# Fitting an antibody to an exposed helical surface of a nuclease

A surface that mixes exposed hydrophobic side chains with acidic ones poses a double problem: a binder must cover the nonpolar groups without leaving nearby carboxylates and backbone groups deprived of hydrogen bonds. Here such a site lay on a Phage-Barnase-EndoU-ColicinE5/D-RelE like nuclease 2 domain-containing protein from the TACK group, and the binder was an antibody Fv.

Target: MPFVFETAAYDGKIIRLTETQWLHVVFFHPELEGEQKKMKEVLENPEIVVRGATEDTKICYKFYPSTPVASKYLAVVVKVLDREGFIVTSYFTEGVRRGEVLWRKTAS

Starting design: VH: EVQLVESGGGLVQPGGSLRLSCAASGFTFSKYIMTWVRQAPGKGLEWVSYIIKSESLAYYADSVKGRFTISRDNSKNTLYLQMNSLRAEDTAVYYCARLVTTRSSKYFDVWGQGTLVTVSS VL: DIQMTQSPSSLSASVGDRVTITCQASQDIGNGLNWYQQKPGKAPKLLIYDASKLQTGVPSRFSGSGSGTDFTFTISSLQPEDIATYYCQQFGTLPLTFGQGTKVEIK

Co-folded model of the target and the binder:
């Protein structure tokens, strides 16, 4: 399975973006084409991580002052498996989803 | 004026190959996902493939995967479809189309006139 | 793959009639549906996107409605230039799929 990238996330898990999922992300969120370095950065150094729509998904967020759209947060949705994870989708958004906080950057 | 013009269609025998081209003008070609859609004579529309803006990756319908290759040259404002191992069921008018993508919308707003590919002995 | 089923396959109507075409998706696609018009010998032309939004330059007699799995396309008063085949197309998931088309003729 070819990958666009893989990286060790903030929690040490290896997270991968497949070519098939990248095609899906760009099709549904075209403003992300060319932003895969930011997606990688969000996984490595998020500001906040919340539970996703299912118990095995989480959403990593990071604020960016300059983006191709009005929304300044980049969300990266990850499906978590035992020792690894995969990006499900990604999008720019105006704020962090309300819900269970799984992790937050130290300063609080 | 925004235009797409297909070329390269013709008669080819089963097992043969053909390369289609689509010349784009009147818009910034490199900013759009581009696609091929085909229509067999007297039949409906069938999506074939799309290619992302950066020339790097493409998605294919199962019916053509492994036989067809979509490509683009952003410096020449041209989309291509390389068709190999052609079969009778590939006989169709082939359209190139521009995909408009917004936050919530995806649609084919500009189509070429089509080029006919006939696969027959 | 999502199958798109249009009804009817063809119809005949008089100028001025209200024409209704339906499209059913095999799975929920939200509002991820477009309508295209194809006149004989011509390329398809976008009329309606996101189920109900009218493309620029398209006459207001054309409209669309619906969400989820059931969608409707309406010509409020059929005109002679509306002779065409009409296609729905979903973009709720990949691969992209079209309905089989509805041929509209004048009596």
């Amino acid at each position: 399975m070819p990958f666009v990238f893989e990286t060790a996330a903030y929690d040490g898990k290896i997270i991968r973006l497949t070519e098939t999922q990248w095609l899906h992300v760009v099709f549904f969120h075209p403003e992300l084409e060319g932003e895969q370095k930011k997606m990688k950065e969000v996984l490595e150094n998020p500001e906040i991580v919340v539970r996703g729509a299912t118990e095995d998904t989480k959403i990593c967020y990071k604020f960016y002052p300059s983006t191709p759209v009005a929304s300044k947060y980049l969300a990266v949705v990850v499906k978590v498996l035992d020792r690894e994870g995969f990006i499900v989708t990604s999008y720019f958004t105006e704020g962090v989803r309300r819900g269970e906080v799984l992790w937050r950057k130290t300063a609080s | 004026e925004v235009q797409l013009v297909e070329s390269g269609g013709g008669l080819v025998q089963p097992g043969g190959s053909l390369r289609l081209s689509c010349a784009a003008s009147g818009f910034t070609f490199s900013k759009y996902i581009m696609t091929w859609v085909r229509q067999a004579p007297g039949k409906g529309l069938e999506w074939v493939s799309y290619i992302i803006k950066s020339e790097s990756l493409a998605y294919y319908a199962d019916s053509v995967k492994g036989r067809f290759t979509i490509s683009r040259d952003n410096s020449k404002n041209t989309l291509y479809l390389q068709m190999n191992s052609l079969r009778a069921e590939d006989t169709a008018v082939y359209y190139c189309a521009r995909l408009v993508t917004t936050r919530s919308s995806k649609y084919f707003d500009v189509w070429g006139q089509g080029t006919l590919v006939t696969v027959s002995s | 793959d999502i199958q798109m089923t249009q009804s009817p396959s063809s119809l005949s109507a008089s100028v001025g009639d209200r024409v209704t075409i339906t499209c059913q998706a095999s799975q929920d696609i939200g509002n991820g549906l477009n309508w295209y018009q194809q006149k004989p010998g011509k390329a398809p032309k976008l009329l309606i996107y996101d189920a109900s939004k009218l493309q620029t330059g398209v006459p207001s007699r054309f409209s669309g409605s619906g969400s989820g799995t059931d969608f409707t396309f309406t010509i409020s008063s059929l005109q002679p230039e509306d002779i065409a085949t009409y296609y729905c197309q979903q973009f709720g998931t990949l691969p992209l799929t079209f309905g089989q088309g509805t041929k509209v003729e004048i009596k």

All structures and effects on binding were computed, not measured. The prefixes H: and L: mark the antibody's heavy and light chains, each numbered sequentially, and unprefixed residues belong to the target.

At the start, H:Tyr50, H:Leu99, H:Lys106, L:Leu94 and L:Leu96 surrounded Phe27. H:Leu57 and H:Tyr59 lay against Leu23, while H:Ile52, H:Lys53 and H:Ser54 met Glu33. Each step applied one or more swaps to the incumbent, the best design so far, and was judged against it.

## Step 1: H:I33W/H:K106I/L:L96K

H:I33W/H:K106I/L:L96K was predicted to diminish binding and was discarded. H:Ile33 had grazed Val26 and Phe27, H:Lys106 had covered Phe27 and Phe28 while hydrogen-bonding to the latter's backbone, and L:Leu96 had rested on Phe27. The variant could not be placed reliably on the target. Losing the lysine's bond or putting a charge beside Phe27 might have been costly.

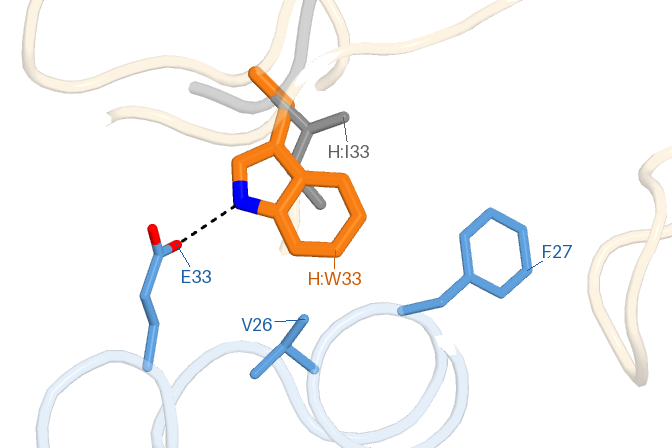
H:I33W beside Val26, Phe27 and Glu33, with the old side chain in gray, the new one in orange and target residues in blue. Each close-up shows one of several predicted models, with close polar atoms joined by dashes; a bond that most other predictions lack is treated as absent in the text.

## Step 2: H:A58K

H:A58K gave a poorer predicted binder, so alanine stayed. This CDR-H2 residue had made only glancing contact with Leu23, and with lysine the binding geometry became uncertain. A long, charged side chain may have fitted badly, but so slight a contact did not explain the loss.

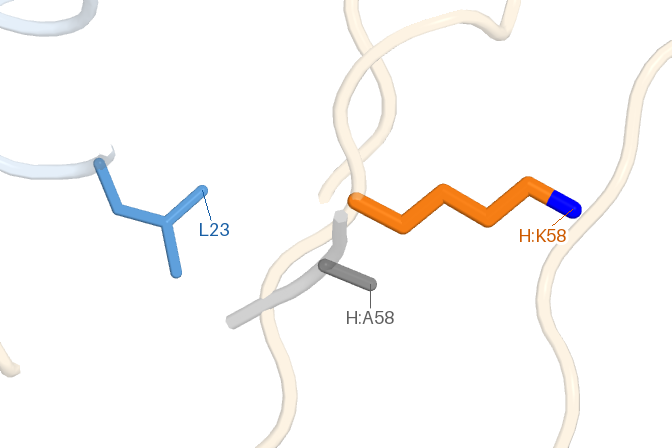
H:A58K near Leu23.

## Step 3: H:T102S

H:T102S was predicted to be neutral, and the incumbent stood. Neither threonine nor serine at this CDR-H3 position made a persistent contact with the target, so removing a methyl group presumably changed little at the interface.

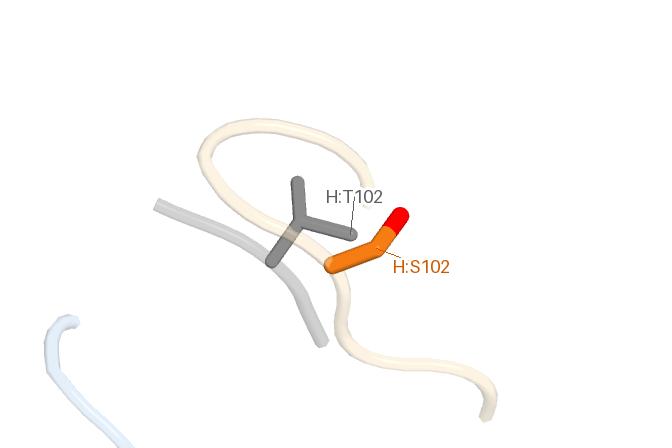
H:T102S, with no target residue close enough to be shown.

## Step 4: H:I33W

H:I33W alone was predicted to boost binding and became the incumbent. Where isoleucine had scarcely reached Val26 and Phe27, the CDR-H1 tryptophan packed against both and hydrogen-bonded to Glu33. An indole offers a broad nonpolar face and an NH donor, which probably suited this boundary between hydrophobic and acidic surface.

Elsewhere, H:Arg103 gained a salt bridge to Glu31 and H:Lys106 a bond to the Phe27 backbone. H:Tyr50 and H:Lys53 lost their bonds to the target backbone, and H:Ile52 left Val26. The net gain implicated one or both companion swaps in step 1.

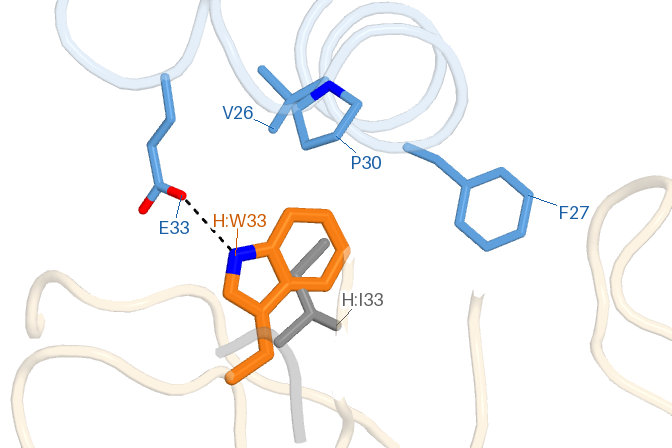
H:I33W with Val26, Phe27, Pro30 and Glu33.

## Step 5: H:I52K/H:Y59T/H:T102D

H:I52K/H:Y59T/H:T102D was expected to hurt binding severely and was dropped. H:Ile52 had lain against Glu33 and H:Tyr59 against Leu23, while H:Thr102 had brushed Pro30. No dependable complex emerged, although a lysine near Glu33 might have seemed attractive. Threonine may have covered Leu23 less well than a ring, but the three effects could not be separated.

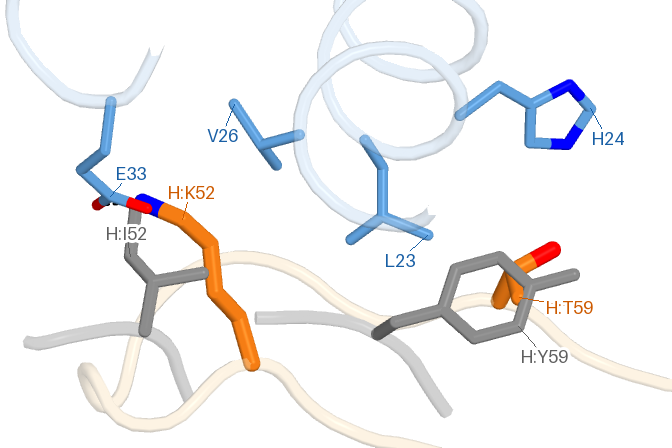
H:I52K and H:Y59T with Leu23, His24, Val26 and Glu33.

## Step 6: H:I52Y/H:K106L/L:F91Q

H:I52Y/H:K106L/L:F91Q produced a far poorer predicted binder, leaving the incumbent in place. Beforehand, H:Ile52 had contacted Glu33, H:Lys106 had packed against Phe27 and bonded to its backbone, and L:Phe91 had just reached the same residue. The new contacts could not be assigned with confidence. Leucine's side chain cannot donate a hydrogen bond, which offered one explanation, and crowding by tyrosine offered another.

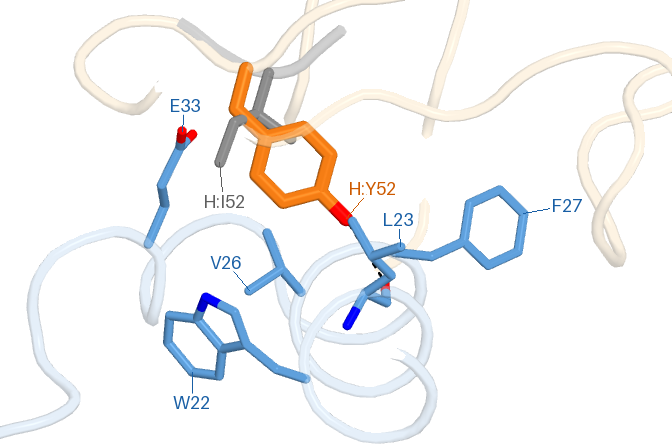
H:I52Y with Trp22, Leu23, Val26, Phe27 and Glu33.

## Step 7: H:L57Y/H:T101N

H:L57Y/H:T101N was predicted to be beneficial, and both swaps were carried forward. H:Tyr57 kept the leucine's contacts with Glu19, Trp22 and Leu23 and extended to Val4. Whereas H:Thr101 had only skimmed Pro30, H:Asn101 packed against it and hydrogen-bonded to the Phe27 backbone.

In addition, H:Trp33 settled against Glu33, H:Tyr50 recovered its bond to the Leu23 backbone, and H:Lys106 regained Phe28. The ring's longer reach and the amide's hydrogen bond were both plausible contributors, but neither was tested alone.

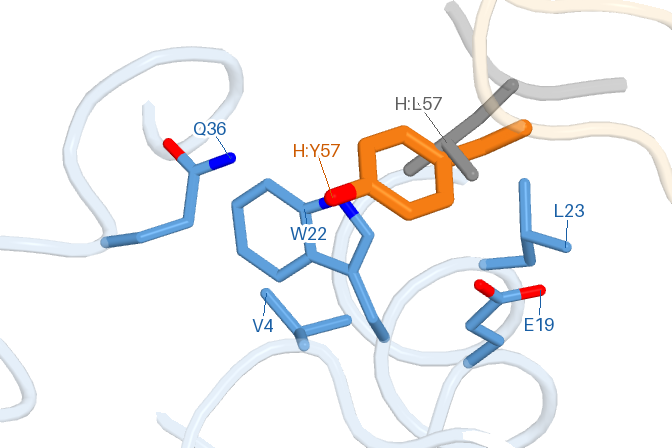
H:L57Y with Val4, Glu19, Trp22, Leu23 and Gln36.

## Step 8: H:A58M/H:R103K

H:A58M/H:R103K was expected to hurt and was not kept. Methionine touched Leu23 as lightly as alanine had. H:Arg103 had packed against Glu31 and Val69, whereas lysine merely grazed Phe28, Pro30 and Glu31. Positive charge alone apparently did not replace the flat guanidinium group, although step 2 suggested that enlarging H:Ala58 could also have carried a cost.

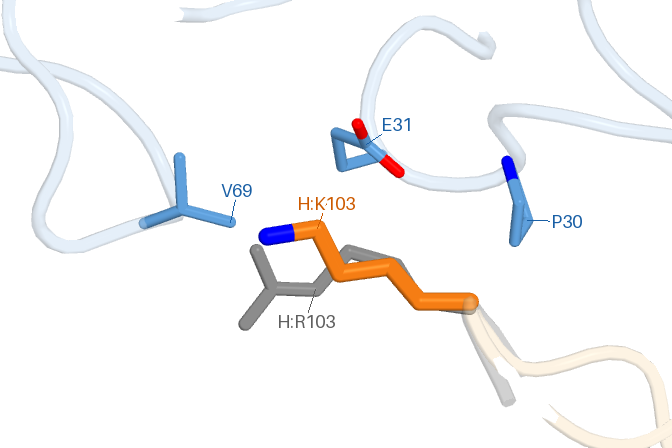
H:R103K near Pro30, Glu31 and Val69.

## Step 9: H:W33V/H:Y59I/H:R103A

H:W33V/H:Y59I/H:R103A was predicted to be strongly deleterious, and the incumbent remained. H:Val33 kept none of the tryptophan's contacts with Val26, Phe27 and Glu33, and H:Ala103 gave up Glu31 and Val69. H:Ile59 still covered Leu23, and the H:Ser54 backbone gained a bond to Glu33. The lost contacts pointed to removal of the indole and the arginine, without dividing the cost between them.

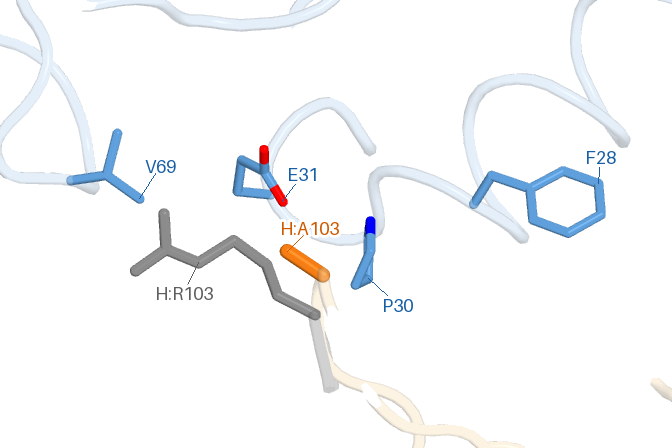
H:R103A with Phe28, Pro30, Glu31 and Val69.

## Step 10: H:W33S/H:Y57K/H:R103I

With H:W33S/H:Y57K/H:R103I, the antibody was a much poorer predicted binder and was set aside. H:Ser33 had no lasting target contact. H:Lys57 lost Val4 but formed a salt bridge with Glu19, and H:Ile103 held Glu31 but not Val69. Leu23 also lost its contacts with H:Tyr50 and H:Tyr59. The new ion pair apparently could not repay so much lost packing.

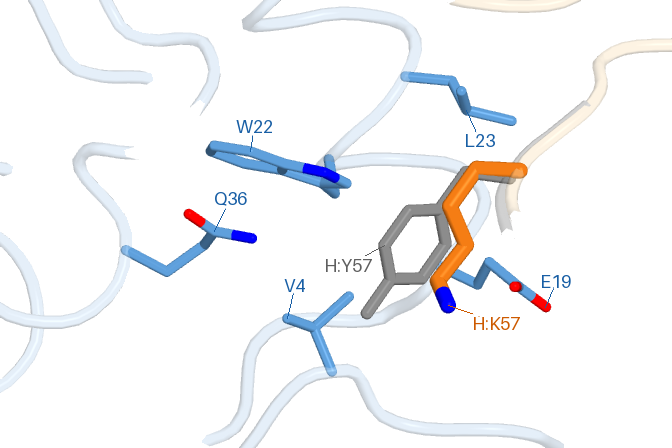
H:Y57K with Val4, Glu19, Trp22, Leu23 and Gln36.

## Step 11: H:K53W/H:Y57W

H:K53W/H:Y57W was predicted to diminish binding sharply, so neither swap was adopted. H:Trp57 met the same residues as tyrosine. H:Trp53 still packed against Glu33, with a side-chain hydrogen bond replacing the backbone one, while H:Trp33 lost its packing there. These modest changes did not explain so large a drop, though removing a positive charge beside Glu33 may have mattered.

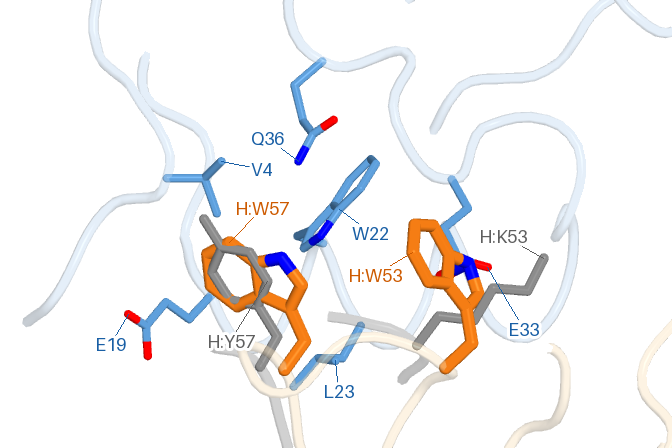
H:Y57W and H:K53W with Val4, Glu19, Trp22, Leu23, Glu33 and Gln36.

## Step 12: H:Y50L/H:Y57K/L:G92I

H:Y50L/H:Y57K/L:G92I was expected to hurt greatly and was rejected. H:Tyr50 had engaged Phe27 and the Leu23 backbone, H:Tyr57 had spanned Val4, Glu19, Trp22 and Leu23, and L:Gly92 had bordered Phe28. The variant had no trustworthy placement. Removing two aromatic rings may have thinned the interface, and replacing glycine may have strained CDR-L3.

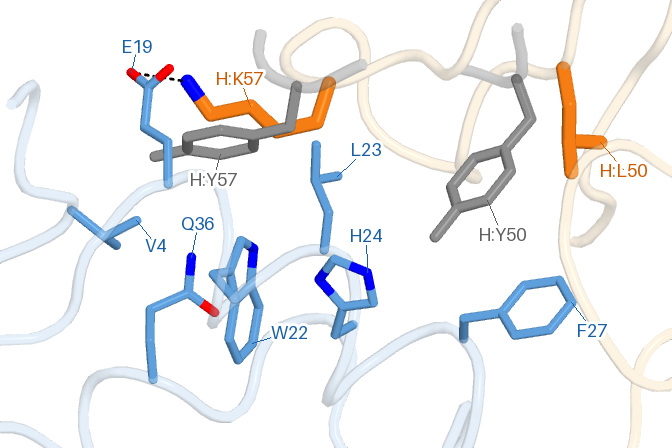
H:Y57K and H:Y50L with Val4, Glu19, Trp22, Leu23, His24, Phe27 and Gln36.

## Step 13: H:S54P/H:Y59K

H:S54P/H:Y59K was predicted to be highly deleterious, and the incumbent was retained. Proline, like serine, hardly reached Glu33, but H:Lys59 abandoned the tyrosine's contact with Leu23. H:Ile52 shifted from Glu33 to Leu23, H:Tyr50 lost its backbone bond, L:Leu94 left Phe28, and H:Glu55 approached the like-charged Glu33. Lost packing and repulsion probably outweighed a new bond from H:Asn101 to the Val26 backbone, though either swap could have caused the rearrangement.

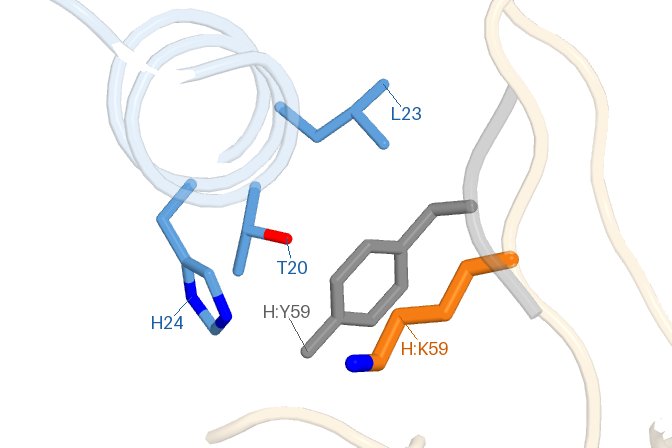
H:Y59K near Thr20, Leu23 and His24.

## Step 14: L:L94V

L:L94V was expected neither to help nor to hurt appreciably, so leucine stayed. Leucine had reached His24, Phe27 and Phe28, while valine retained only Phe27. The H:Tyr50 bond to Leu23 and the H:Lys106 packing against Phe28 also disappeared. This tolerance suggested that the contacts flanking Phe27 contributed relatively little.

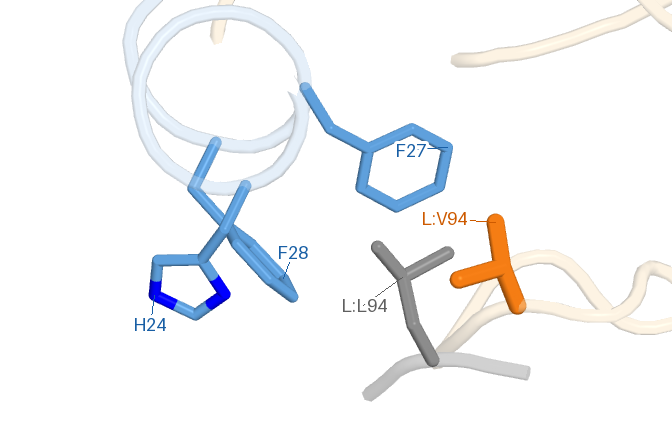
L:L94V beside His24, Phe27 and Phe28.

## Step 15: H:K106D

H:K106D yielded a far poorer predicted binder and was discarded. Lysine had stretched across Phe27 and Phe28 and bonded to the Phe27 backbone, whereas aspartate left no well-defined complex. This single swap isolated the position's sensitivity. Aspartate probably fitted poorly because it is short, donates no side-chain hydrogen bond and brings negative charge toward an acidic site.

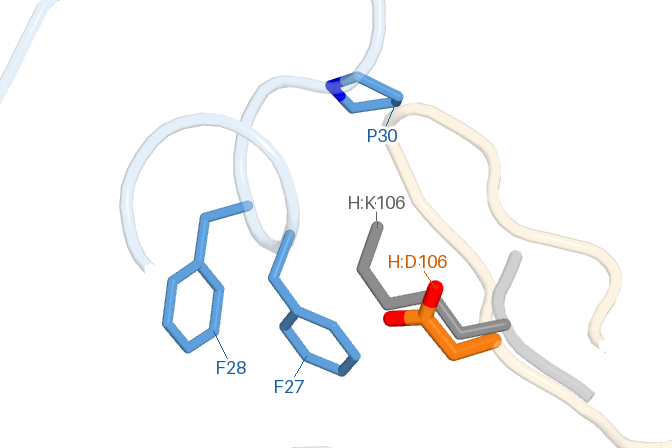
H:K106D with Phe27, Phe28 and Pro30.

## Step 16: H:Y50F/H:S54I/L:T93Y

H:Y50F/H:S54I/L:T93Y was expected to help, and all three swaps entered the incumbent. H:Phe50 stayed against Phe27 but lacked the hydroxyl that had bonded to the Leu23 backbone. H:Ile54 and L:Tyr93, like their predecessors, only brushed Glu33 and Phe28, respectively. H:Trp33 lost its packing against Glu33, and L:Leu94 left Phe28. The contacts did not account for the gain, and no single swap could be credited.

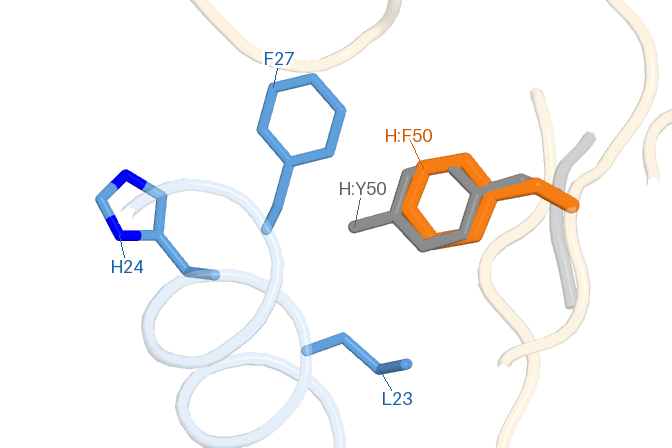
H:Y50F beside Leu23, His24 and Phe27.

## The resulting design

The best design carried H:I33W/H:Y50F/H:S54I/H:L57Y/H:T101N/L:T93Y. It was a far better predicted binder than the starting antibody, and its interface was modelled with confidence.

Final design: VH: EVQLVESGGGLVQPGGSLRLSCAASGFTFSKYWMTWVRQAPGKGLEWVSFIIKIESYAYYADSVKGRFTISRDNSKNTLYLQMNSLRAEDTAVYYCARLVNTRSSKYFDVWGQGTLVTVSS VL: DIQMTQSPSSLSASVGDRVTITCQASQDIGNGLNWYQQKPGKAPKLLIYDASKLQTGVPSRFSGSGSGTDFTFTISSLQPEDIATYYCQQFGYLPLTFGQGTKVEIK

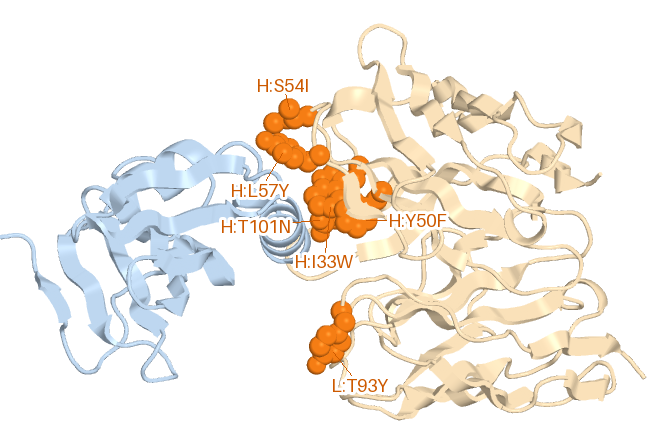
The whole final complex, with the target in pale blue, the binder in pale orange and side chains that differ from the start as orange spheres.

## What the target asked of a binder

The predictions favored a nonpolar enclosure around Phe27, built from H:Trp33, H:Phe50, L:Leu94, L:Leu96 and the long side chain of H:Lys106, with hydrogen bonds to its backbone from H:Lys106 and H:Asn101. Single swaps gave the firmest evidence, favoring H:Trp33 over isoleucine and H:Lys106 over aspartate. Both preferred residues combine a sizeable nonpolar surface with a donor group.

Grouped swaps suggested, less certainly, the rings of H:Tyr57 and H:Tyr59 over Leu23, and H:Ile52 and H:Lys53 beside Glu33, where the lysine formed a salt bridge in the final model. Every variant that replaced H:Arg103 was also a poorer predicted binder, although that residue was not among the final design's main contacts.

The predictions disfavored designs that shrank H:Trp33, replaced H:Lys106, enlarged H:Ala58 or put lysine against the hydrophobic patch around Leu23 and Phe27. Bulk alone was no remedy, as H:K53W/H:Y57W showed. Conservative changes were tolerated at H:Thr102 and L:Leu94, and the hydroxyl of H:Tyr50 appeared dispensable when its ring remained.